The target is the epsilon chain of ATP synthase from Alphaproteobacteria. Its site spans a largely hydrophobic set of strands, the adjoining loops and a helical region near the C-terminus.

Target sequence: MSNSNPSKLHFSLVSPERELFSGEVDHVVIDGANGQFGALVHHAPVMSVVKAGAVKIIDGNVVSKMYVGGGIVDVTPTGVTILTQDAVDLAKLDLAAIGQEISELKEDVRDAKGDAARAMFAAKLARLEAIVSAAA

The starting minibinder has 75 residues, with an N-terminal loop and two helices: NPPITIEDLEEMLKENEEYLKAYEEGKEYMKKRYQKAVESGDEDSIKKSKKFIKEAKTFIRAYKDFIAVVKAQLQ

A model of the two together, with the target as the first chain:
Amino acid sequence: MSNSNPSKLHFSLVSPERELFSGEVDHVVIDGANGQFGALVHHAPVMSVVKAGAVKIIDGNVVSKMYVGGGIVDVTPTGVTILTQDAVDLAKLDLAAIGQEISELKEDVRDAKGDAARAMFAAKLARLEAIVSAAA
Amino acid sequence: NPPITIEDLEEMLKENEEYLKAYEEGKEYMKKRYQKAVESGDEDSIKKSKKFIKEAKTFIRAYKDFIAVVKAQLQ
């Protein structure tokens, strides 16, 4: 017999190295190609682009936020999976430490000798700025 | 939201390949910085270079694996 709660959906957030979230939730709010959308149980099947940003996970009165650095969402009537190359639990951030790292990376980008060093530092900086923005 | 298109996958692939290239080249740059820091005994530079190299390896693996997923969707 199926052991599903008909008002819940299974949400899974997966990076290539690990699964960052798996559980039954009320719904998930995702930044898609045409703006934010919510995924609820019985949503029509779709596979869509996920833009870099916050993913809100809503279960009763609890709202959790994750950062995803872009990816693909696979929506079915009973579940939602986000596949991403980069995911961070926003509840675990040390904003003071991130702010310091951003300041150091700005100096690294400014002072970089050569395109390879500058590109790497710029990529790391853009990521942290996006994480801070998603946390706000 | 609309279904993912071939154009979406191609743009995703391009963006991920650009990040992969940045981390691969940046890792090689930091390996050279690490070597120089070891030769000079600069403990702060050794620690920082080592951290960057470890982080780059993690992102390189993640981007390579995700690129493989995107390429599979384009078949």

All structures and effects described here come from a structure prediction model rather than from measurement, so real binding may differ. Each step edits the reference, the best design so far. Edited residues belong to the binder, and the residues they touch belong to the target.

Step 1 puts proline in place of Ile4, isoleucine in place of Glu24 and methionine in place of Phe66. Ile4, in the loop, shares a backbone hydrogen bond with target Met47, Glu24 has no steady partner, and Phe66 lies against Gly71 and Leu83 to Gln85. Predicted affinity decreases sharply, and the binder cannot be placed reliably. Proline lacks an amide hydrogen, so disrupted backbone pairing is a plausible cause.

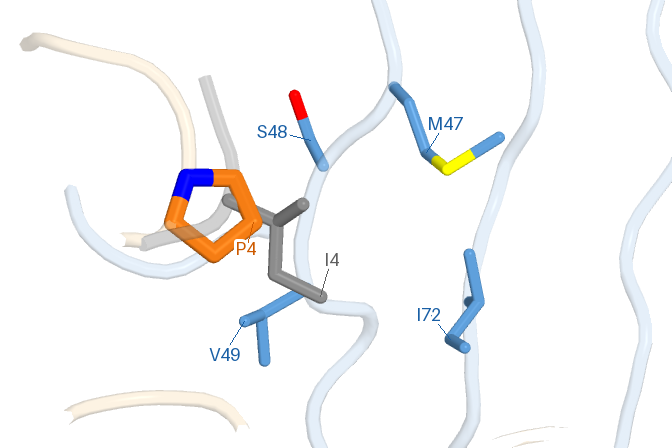
Proline (orange) in place of Ile4 (gray), overlaid on the earlier pose, with target Met47, Ser48, Val49 and Ile72 (blue). These views use one predicted model apiece and draw its polar contacts as dashes; a bond that most other predictions lack is treated as absent in the text.

Step 2 tries lysine in place of Glu25, leucine in place of Phe59 and phenylalanine in place of Tyr63, which touch target Ala116, Arg127 and Gln85 respectively. The variant is expected to be a much weaker binder. Lys25 and Phe63 keep their partners, but Leu59 only grazes Asp86 and Arg127, so lost aromatic packing may contribute.

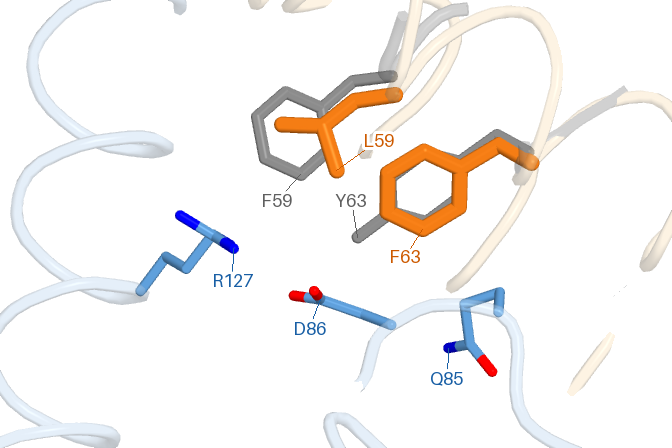
Leucine in place of Phe59 and phenylalanine in place of Tyr63, with target Gln85, Asp86 and Arg127.

Step 3 has glutamine in place of Gly26, arginine in place of Lys51 and glutamate in place of Asp65. The first two old residues brush target Met120 and Glu101 respectively, and Asp65 rests on Pro16. Predicted affinity hardly changes. Gln26 reaches Met120 and Lys124, Arg51 forms a salt bridge with Glu101, and Glu65 keeps Pro16, but lost first-helix contacts with Ala119 and Ala123 may cancel the gains.

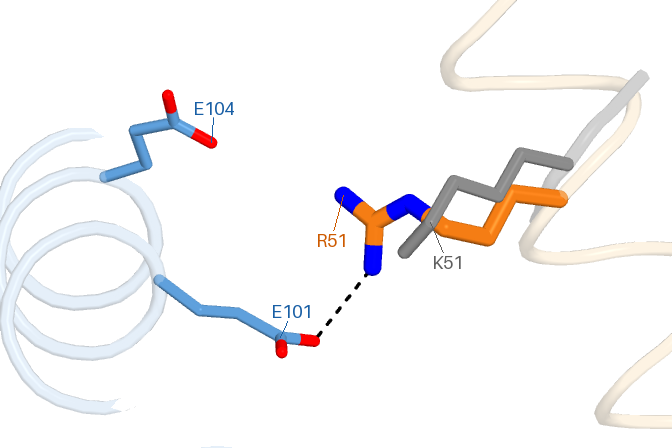
Arginine in place of Lys51, with target Glu101 and Glu104.

Step 4 brings phenylalanine in place of Asn1 and glutamine in place of Met30. Asn1 touches target Gly32 and Phe37 and hydrogen-bonds to the backbone of Ala33 to Gly35, while Met30 meets Met120. The pair is expected to enhance affinity, and this design becomes the reference. Phe1 nestles among Ile30, Phe37, Ala39, Val46, Ser48, Val73 and Val75, whereas Gln30 only skims Phe121. Burying a ring in this hydrophobic pocket is a likely reason, though the edits are not tested separately.

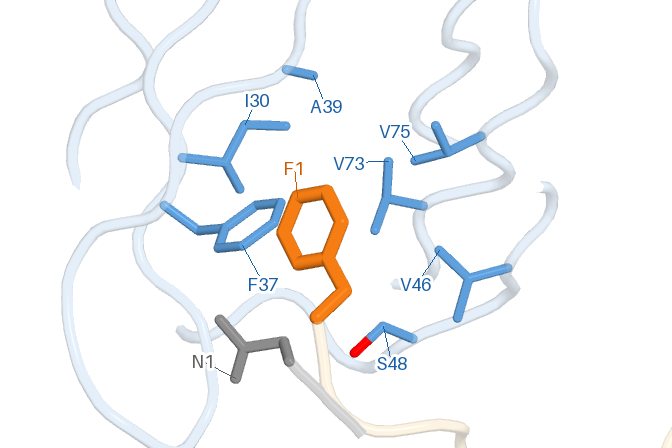
Phenylalanine in place of Asn1, with target Ile30, Phe37, Val46, Val73 and Val75.

Step 5 edits the second helix, with leucine in place of Phe52, aspartate in place of Glu55 and methionine in place of Phe66. Phe52 contacts target Leu105, Met120, Phe121 and Lys124; Glu55 pairs with Lys124 but lies near Glu101; Phe66 covers Gly71, Ile72 and Leu83 to Gln85. Predicted affinity increases, and all three edits are carried forward. Leu52 keeps every partner but Leu105, and Met66 retains Leu83 and Thr84. The shorter Asp55 holds the salt bridge without crowding Glu101, which may relieve charge repulsion.

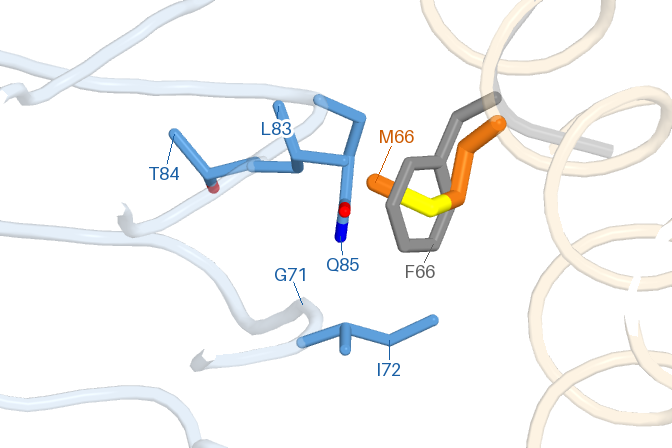
Methionine in place of Phe66, with target Gly71, Ile72, Leu83, Thr84 and Gln85.

Step 6 uses glutamine in place of Tyr19, asparagine in place of Asp55 and glutamate in place of Gln73. Tyr19 leans on target Ala123, Asp55 pairs with Lys124, and Gln73 brushes Met47 and Ile72. The set is predicted to be harmless, without gain. Gln19 and Glu73 make only light contact, and Asn55 hydrogen-bonds to Lys124, perhaps standing in for the salt bridge.

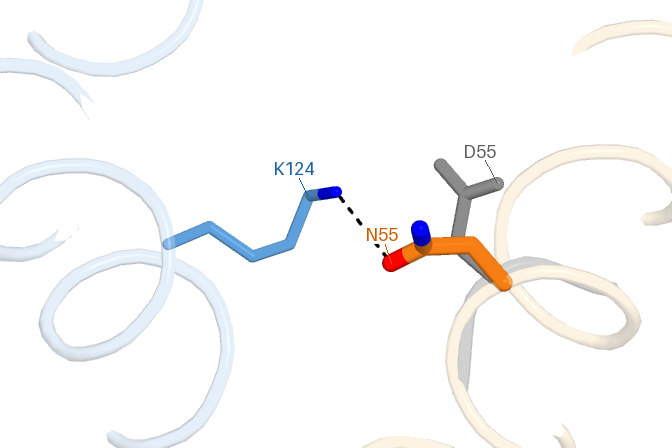
Asparagine in place of Asp55, with target Lys124.

Step 7 puts tyrosine in place of Phe1, proline in place of Glu25 and aspartate in place of Ala56. Phe1 fills the pocket, while the others graze target Ala116 and Met120 respectively. These edits are expected to reduce affinity. Asp56 gains a salt bridge to Lys124, but Tyr1 keeps only Phe37. Its hydroxyl may suit the pocket poorly, and proline may strain the first helix.

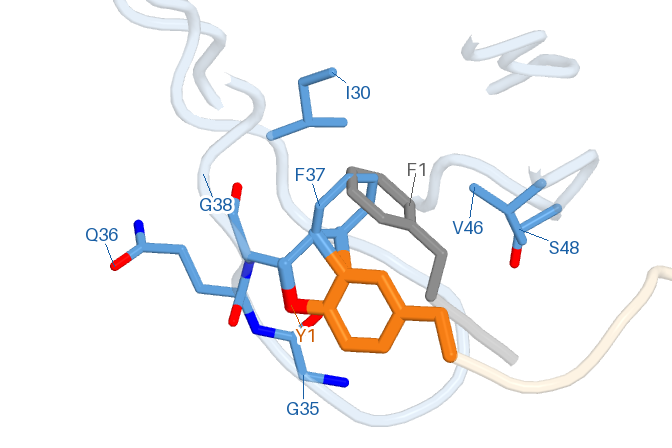
Tyrosine in place of Phe1, with target Ile30, Phe37, Val46 and Ser48.

Step 8 tries arginine in place of Pro2 and glutamine in place of Ala56. Pro2 lies against target Phe37 and hydrogen-bonds through its backbone to Ser48, and Ala56 skims Met120. Predicted affinity decreases. Gln56 hydrogen-bonds to Lys124, and Arg2 keeps Ser48 but loses Phe37. Proline's packing and rigidity may help seat the loop.

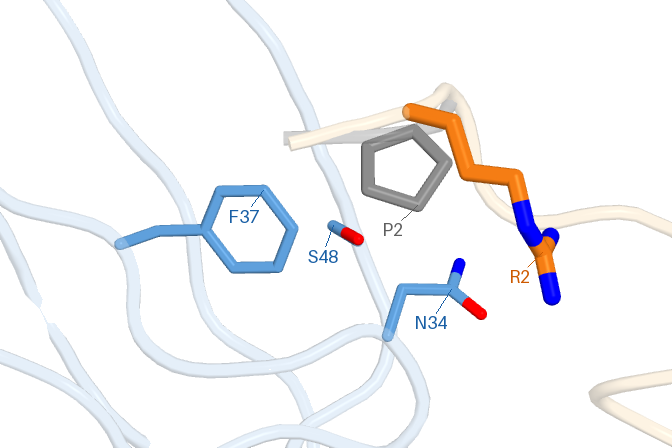
Arginine in place of Pro2, with target Asn34, Phe37 and Ser48.

Step 9 edits the first helix, with glutamine in place of Met12 and methionine in place of Glu25. Met12 covers target Val49, Gly71 and Ile72, while Glu25 scarcely reaches Ala116. The pair is predicted to be very harmful. No dependable pose emerges, possibly because a polar amide suits that hydrophobic patch badly.

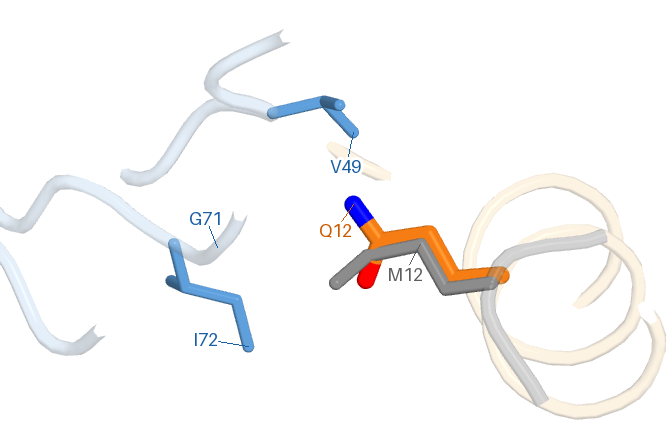
Glutamine in place of Met12, overlaid on the earlier pose, with target Val49, Gly71 and Ile72.

Step 10 has lysine in place of Pro3, methionine in place of Lys27 and asparagine in place of Lys51. Pro3 touches target Val46, Lys27 grazes Met120, and Lys51 sits near the like-charged Lys124. Predicted affinity stays about level. Lys3 and Met27 touch only lightly, and Asn51 has no steady partner, suggesting that these positions are peripheral.

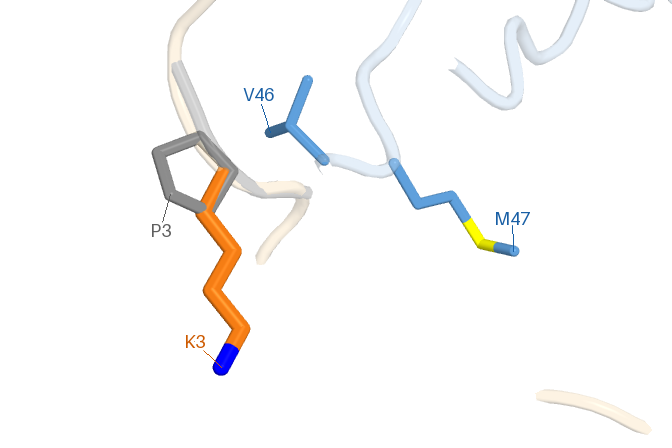
Lysine in place of Pro3, with target Val46 and Met47.

Step 11 brings asparagine in place of Phe1, phenylalanine in place of Gln30 and phenylalanine in place of Met66. Phe1 occupies the pocket, Gln30 brushes target Met120 and Phe121, and Met66 meets Leu83 and Thr84. A far weaker binder is expected. The pose shifts and none of the new residues holds a contact, plausibly because the pocket anchor is gone.

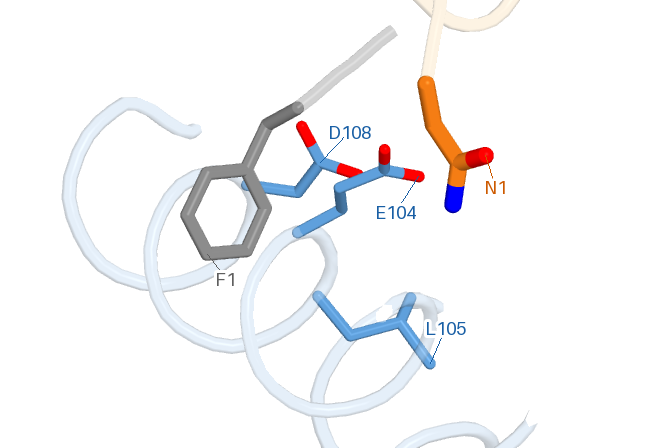
Asparagine in place of Phe1, with the old binder overlaid on the new pose and target Glu104, Leu105 and Asp108.

Step 12 puts histidine in place of Phe1, tyrosine in place of Ile4 and tryptophan in place of Tyr23. Phe1 sits in the pocket, Ile4 runs along target Met47 to Val49, and Tyr23 covers Met120, Ala123 and Lys124. Predicted affinity decreases greatly, and the binder's placement is uncertain. Histidine may be too polar, or the larger rings too bulky.

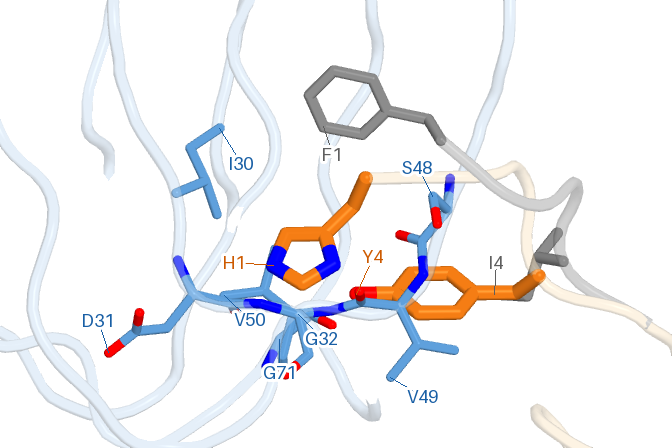
Histidine in place of Phe1 and tyrosine in place of Ile4, overlaid on the earlier pose, with target Ile30, Ser48, Val49 and Gly71.

Step 13 tries leucine in place of Gly26, phenylalanine in place of Tyr29 and asparagine in place of Asp55. Gly26 skims target Ala116 and Met120, Tyr29 touches Ala117, and Asp55 pairs with Lys124. This is expected to reduce affinity substantially. In a shifted pose, Leu26 meets Met120, Phe29 meets Met120 and Phe121, and Asn55 has no partner. Since step 6 tolerates Asn55, leucine's bulk may be displacing the first helix, although glutamine is accommodated there in step 3.

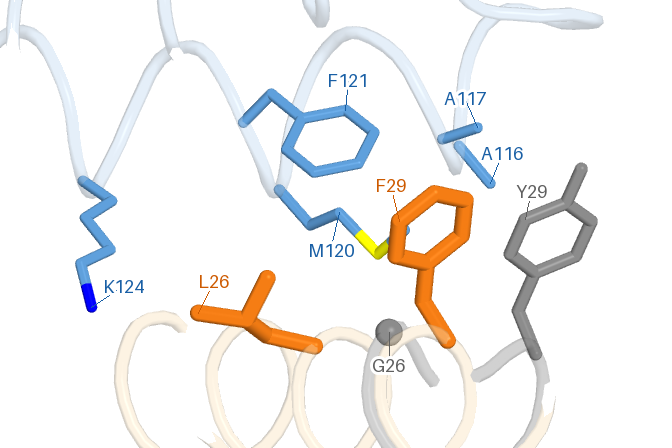
Leucine in place of Gly26 and phenylalanine in place of Tyr29, with target Ala116, Ala117, Met120 and Phe121.

Step 14 uses methionine in place of Phe1, methionine in place of Lys48 and arginine in place of Tyr63. The old residues engage the pocket, target Asp108 and target Gln85 respectively. The combination is predicted to be very harmful. Arg63 keeps Gln85, but Met1 reaches only Phe37, Ser48 and Val73, and Met48 forfeits the salt bridge. Both losses may matter.

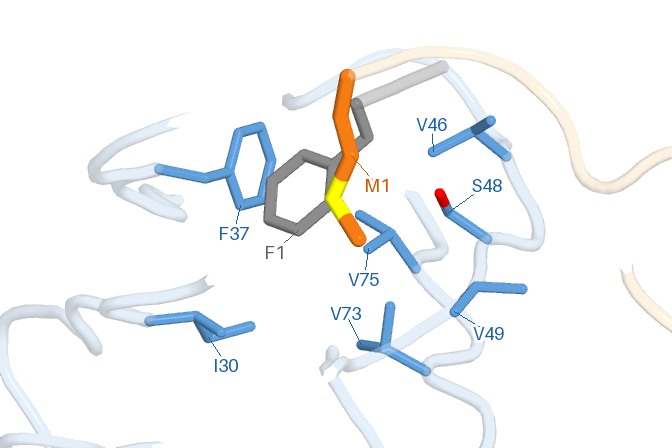
Methionine in place of Phe1, with target Ile30, Phe37, Ser48 and Val73.

Step 15 has lysine in place of Tyr23, which covers target Met120, Ala123 and Lys124, and methionine in place of Asp65, which touches Pro16. Predicted affinity decreases steeply, with no trustworthy pose. Exchanging a ring for a positive charge beside Lys124 could be responsible.

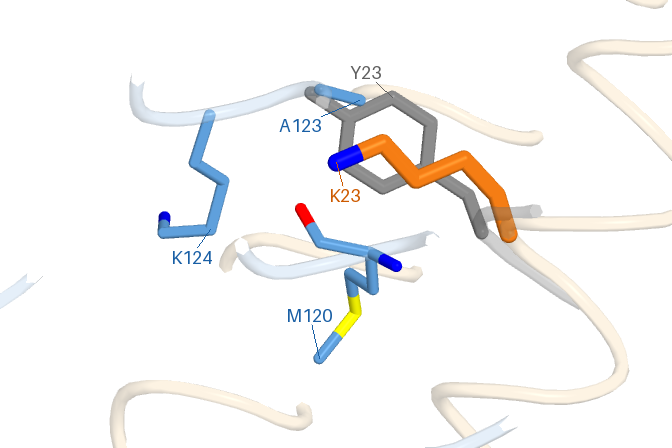
Lysine in place of Tyr23, overlaid on the earlier pose, with target Met120, Ala123 and Lys124.

Step 16 puts serine in place of Glu11, which grazes the target's Lys51, and isoleucine in place of Ala62, which touches target Pro16 and Gln85. The result is expected to be a weaker binder. Ser11 has no steady partner and Ile62 keeps only Gln85. Binder Tyr63 and Met66 also lose contacts, suggesting crowding by the branched side chain.

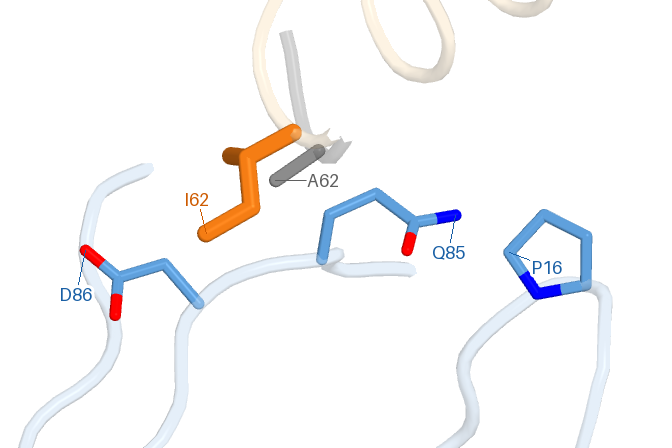
Isoleucine in place of Ala62, with target Pro16, Gln85 and Asp86.

Step 17 brings glutamate in place of Tyr23 and asparagine in place of Met66. Tyr23 lies across target Met120, Ala123 and Lys124, and Met66 across Leu83 and Thr84. The edits are expected to reduce affinity severely. No reliable pose is found, probably because polar groups replace hydrophobic packing on both helices.

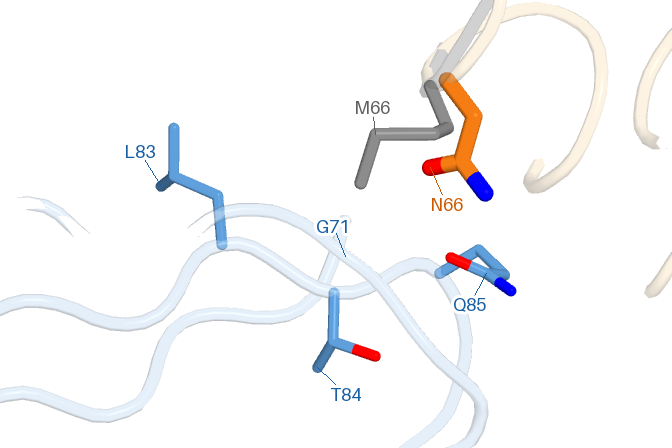
Asparagine in place of Met66, overlaid on the earlier pose, with target Gly71, Leu83, Thr84 and Gln85.

Step 18 tries isoleucine in place of Ala22, isoleucine in place of Ala62 and phenylalanine in place of Met66. Ala22 touches target Ala119, Ala62 meets Pro16 and Gln85, and Met66 meets Leu83 and Thr84. Predicted affinity is essentially unchanged. Ile22 adds Met120 and Phe66 adds Gln85, perhaps offsetting Ile62's loss of Pro16 and a looser fit of binder Phe1.

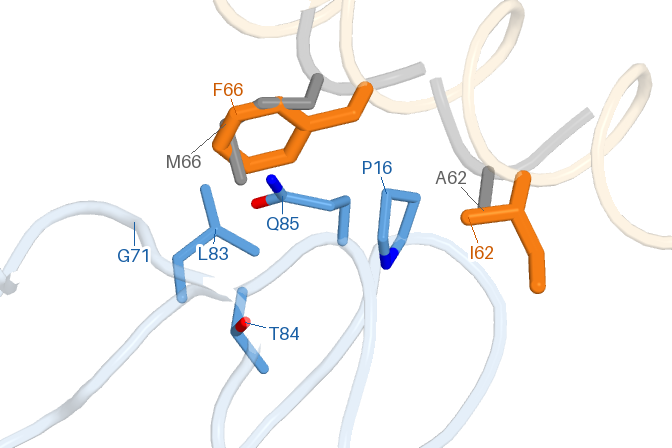
Phenylalanine in place of Met66 and isoleucine in place of Ala62, with target Pro16, Leu83, Thr84 and Gln85.

Step 19 uses isoleucine in place of Leu9, which has no steady partner, and asparagine in place of Tyr29, which rests on target Ala117. The pair is predicted to be harmless but no help. Ile9 still lacks a partner and Asn29 only brushes Ala117, so that contact seems dispensable.

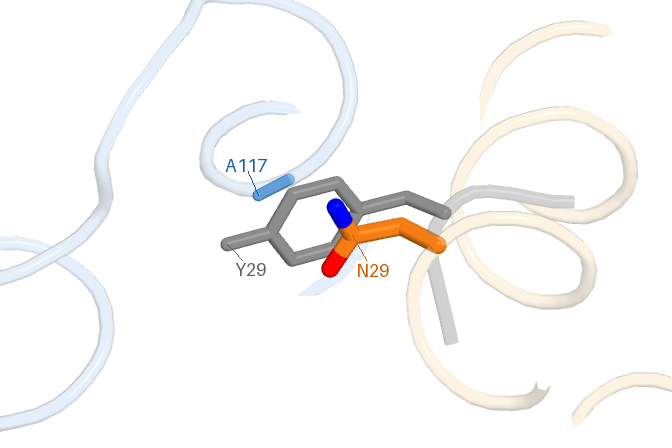
Asparagine in place of Tyr29, with target Ala117.

The best design overall is the reference from step 5, expected to be a much stronger binder than the start. It carries phenylalanine in place of Asn1, glutamine in place of Met30, leucine in place of Phe52, aspartate in place of Glu55 and methionine in place of Phe66.

Final sequence: FPPITIEDLEEMLKENEEYLKAYEEGKEYQKKRYQKAVESGDEDSIKKSKKLIKDAKTFIRAYKDMIAVVKAQLQ

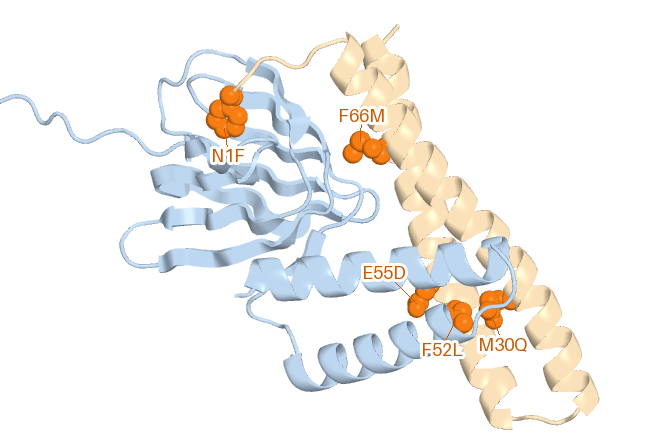
The final complex, with the target in pale blue, the binder in pale orange and side chains that differ from the start as orange spheres.

Against the target's strands, the predictions favor phenylalanine at binder position 1 to fill the hydrophobic pocket, Pro2 and Ile4 to seat the loop, and nonpolar side chains at 12 and 66, with either methionine or phenylalanine serving at 66. Against the helical region they favor Tyr23, a hydrophobic residue at 52 and Phe59, along with Lys48 facing target Asp108 and a short acidic or polar residue at 55 facing target Lys124. Binder positions 3, 9, 19, 27, 51 and 73 appear tolerant.

The predictions disfavor replacing Phe1, proline or tyrosine at 4, a charge at 23 and polar amides at 12 or 66, and they suggest caution with added bulk at 26, 56 and 62. Because every step combines edits, each of these preferences is an inference.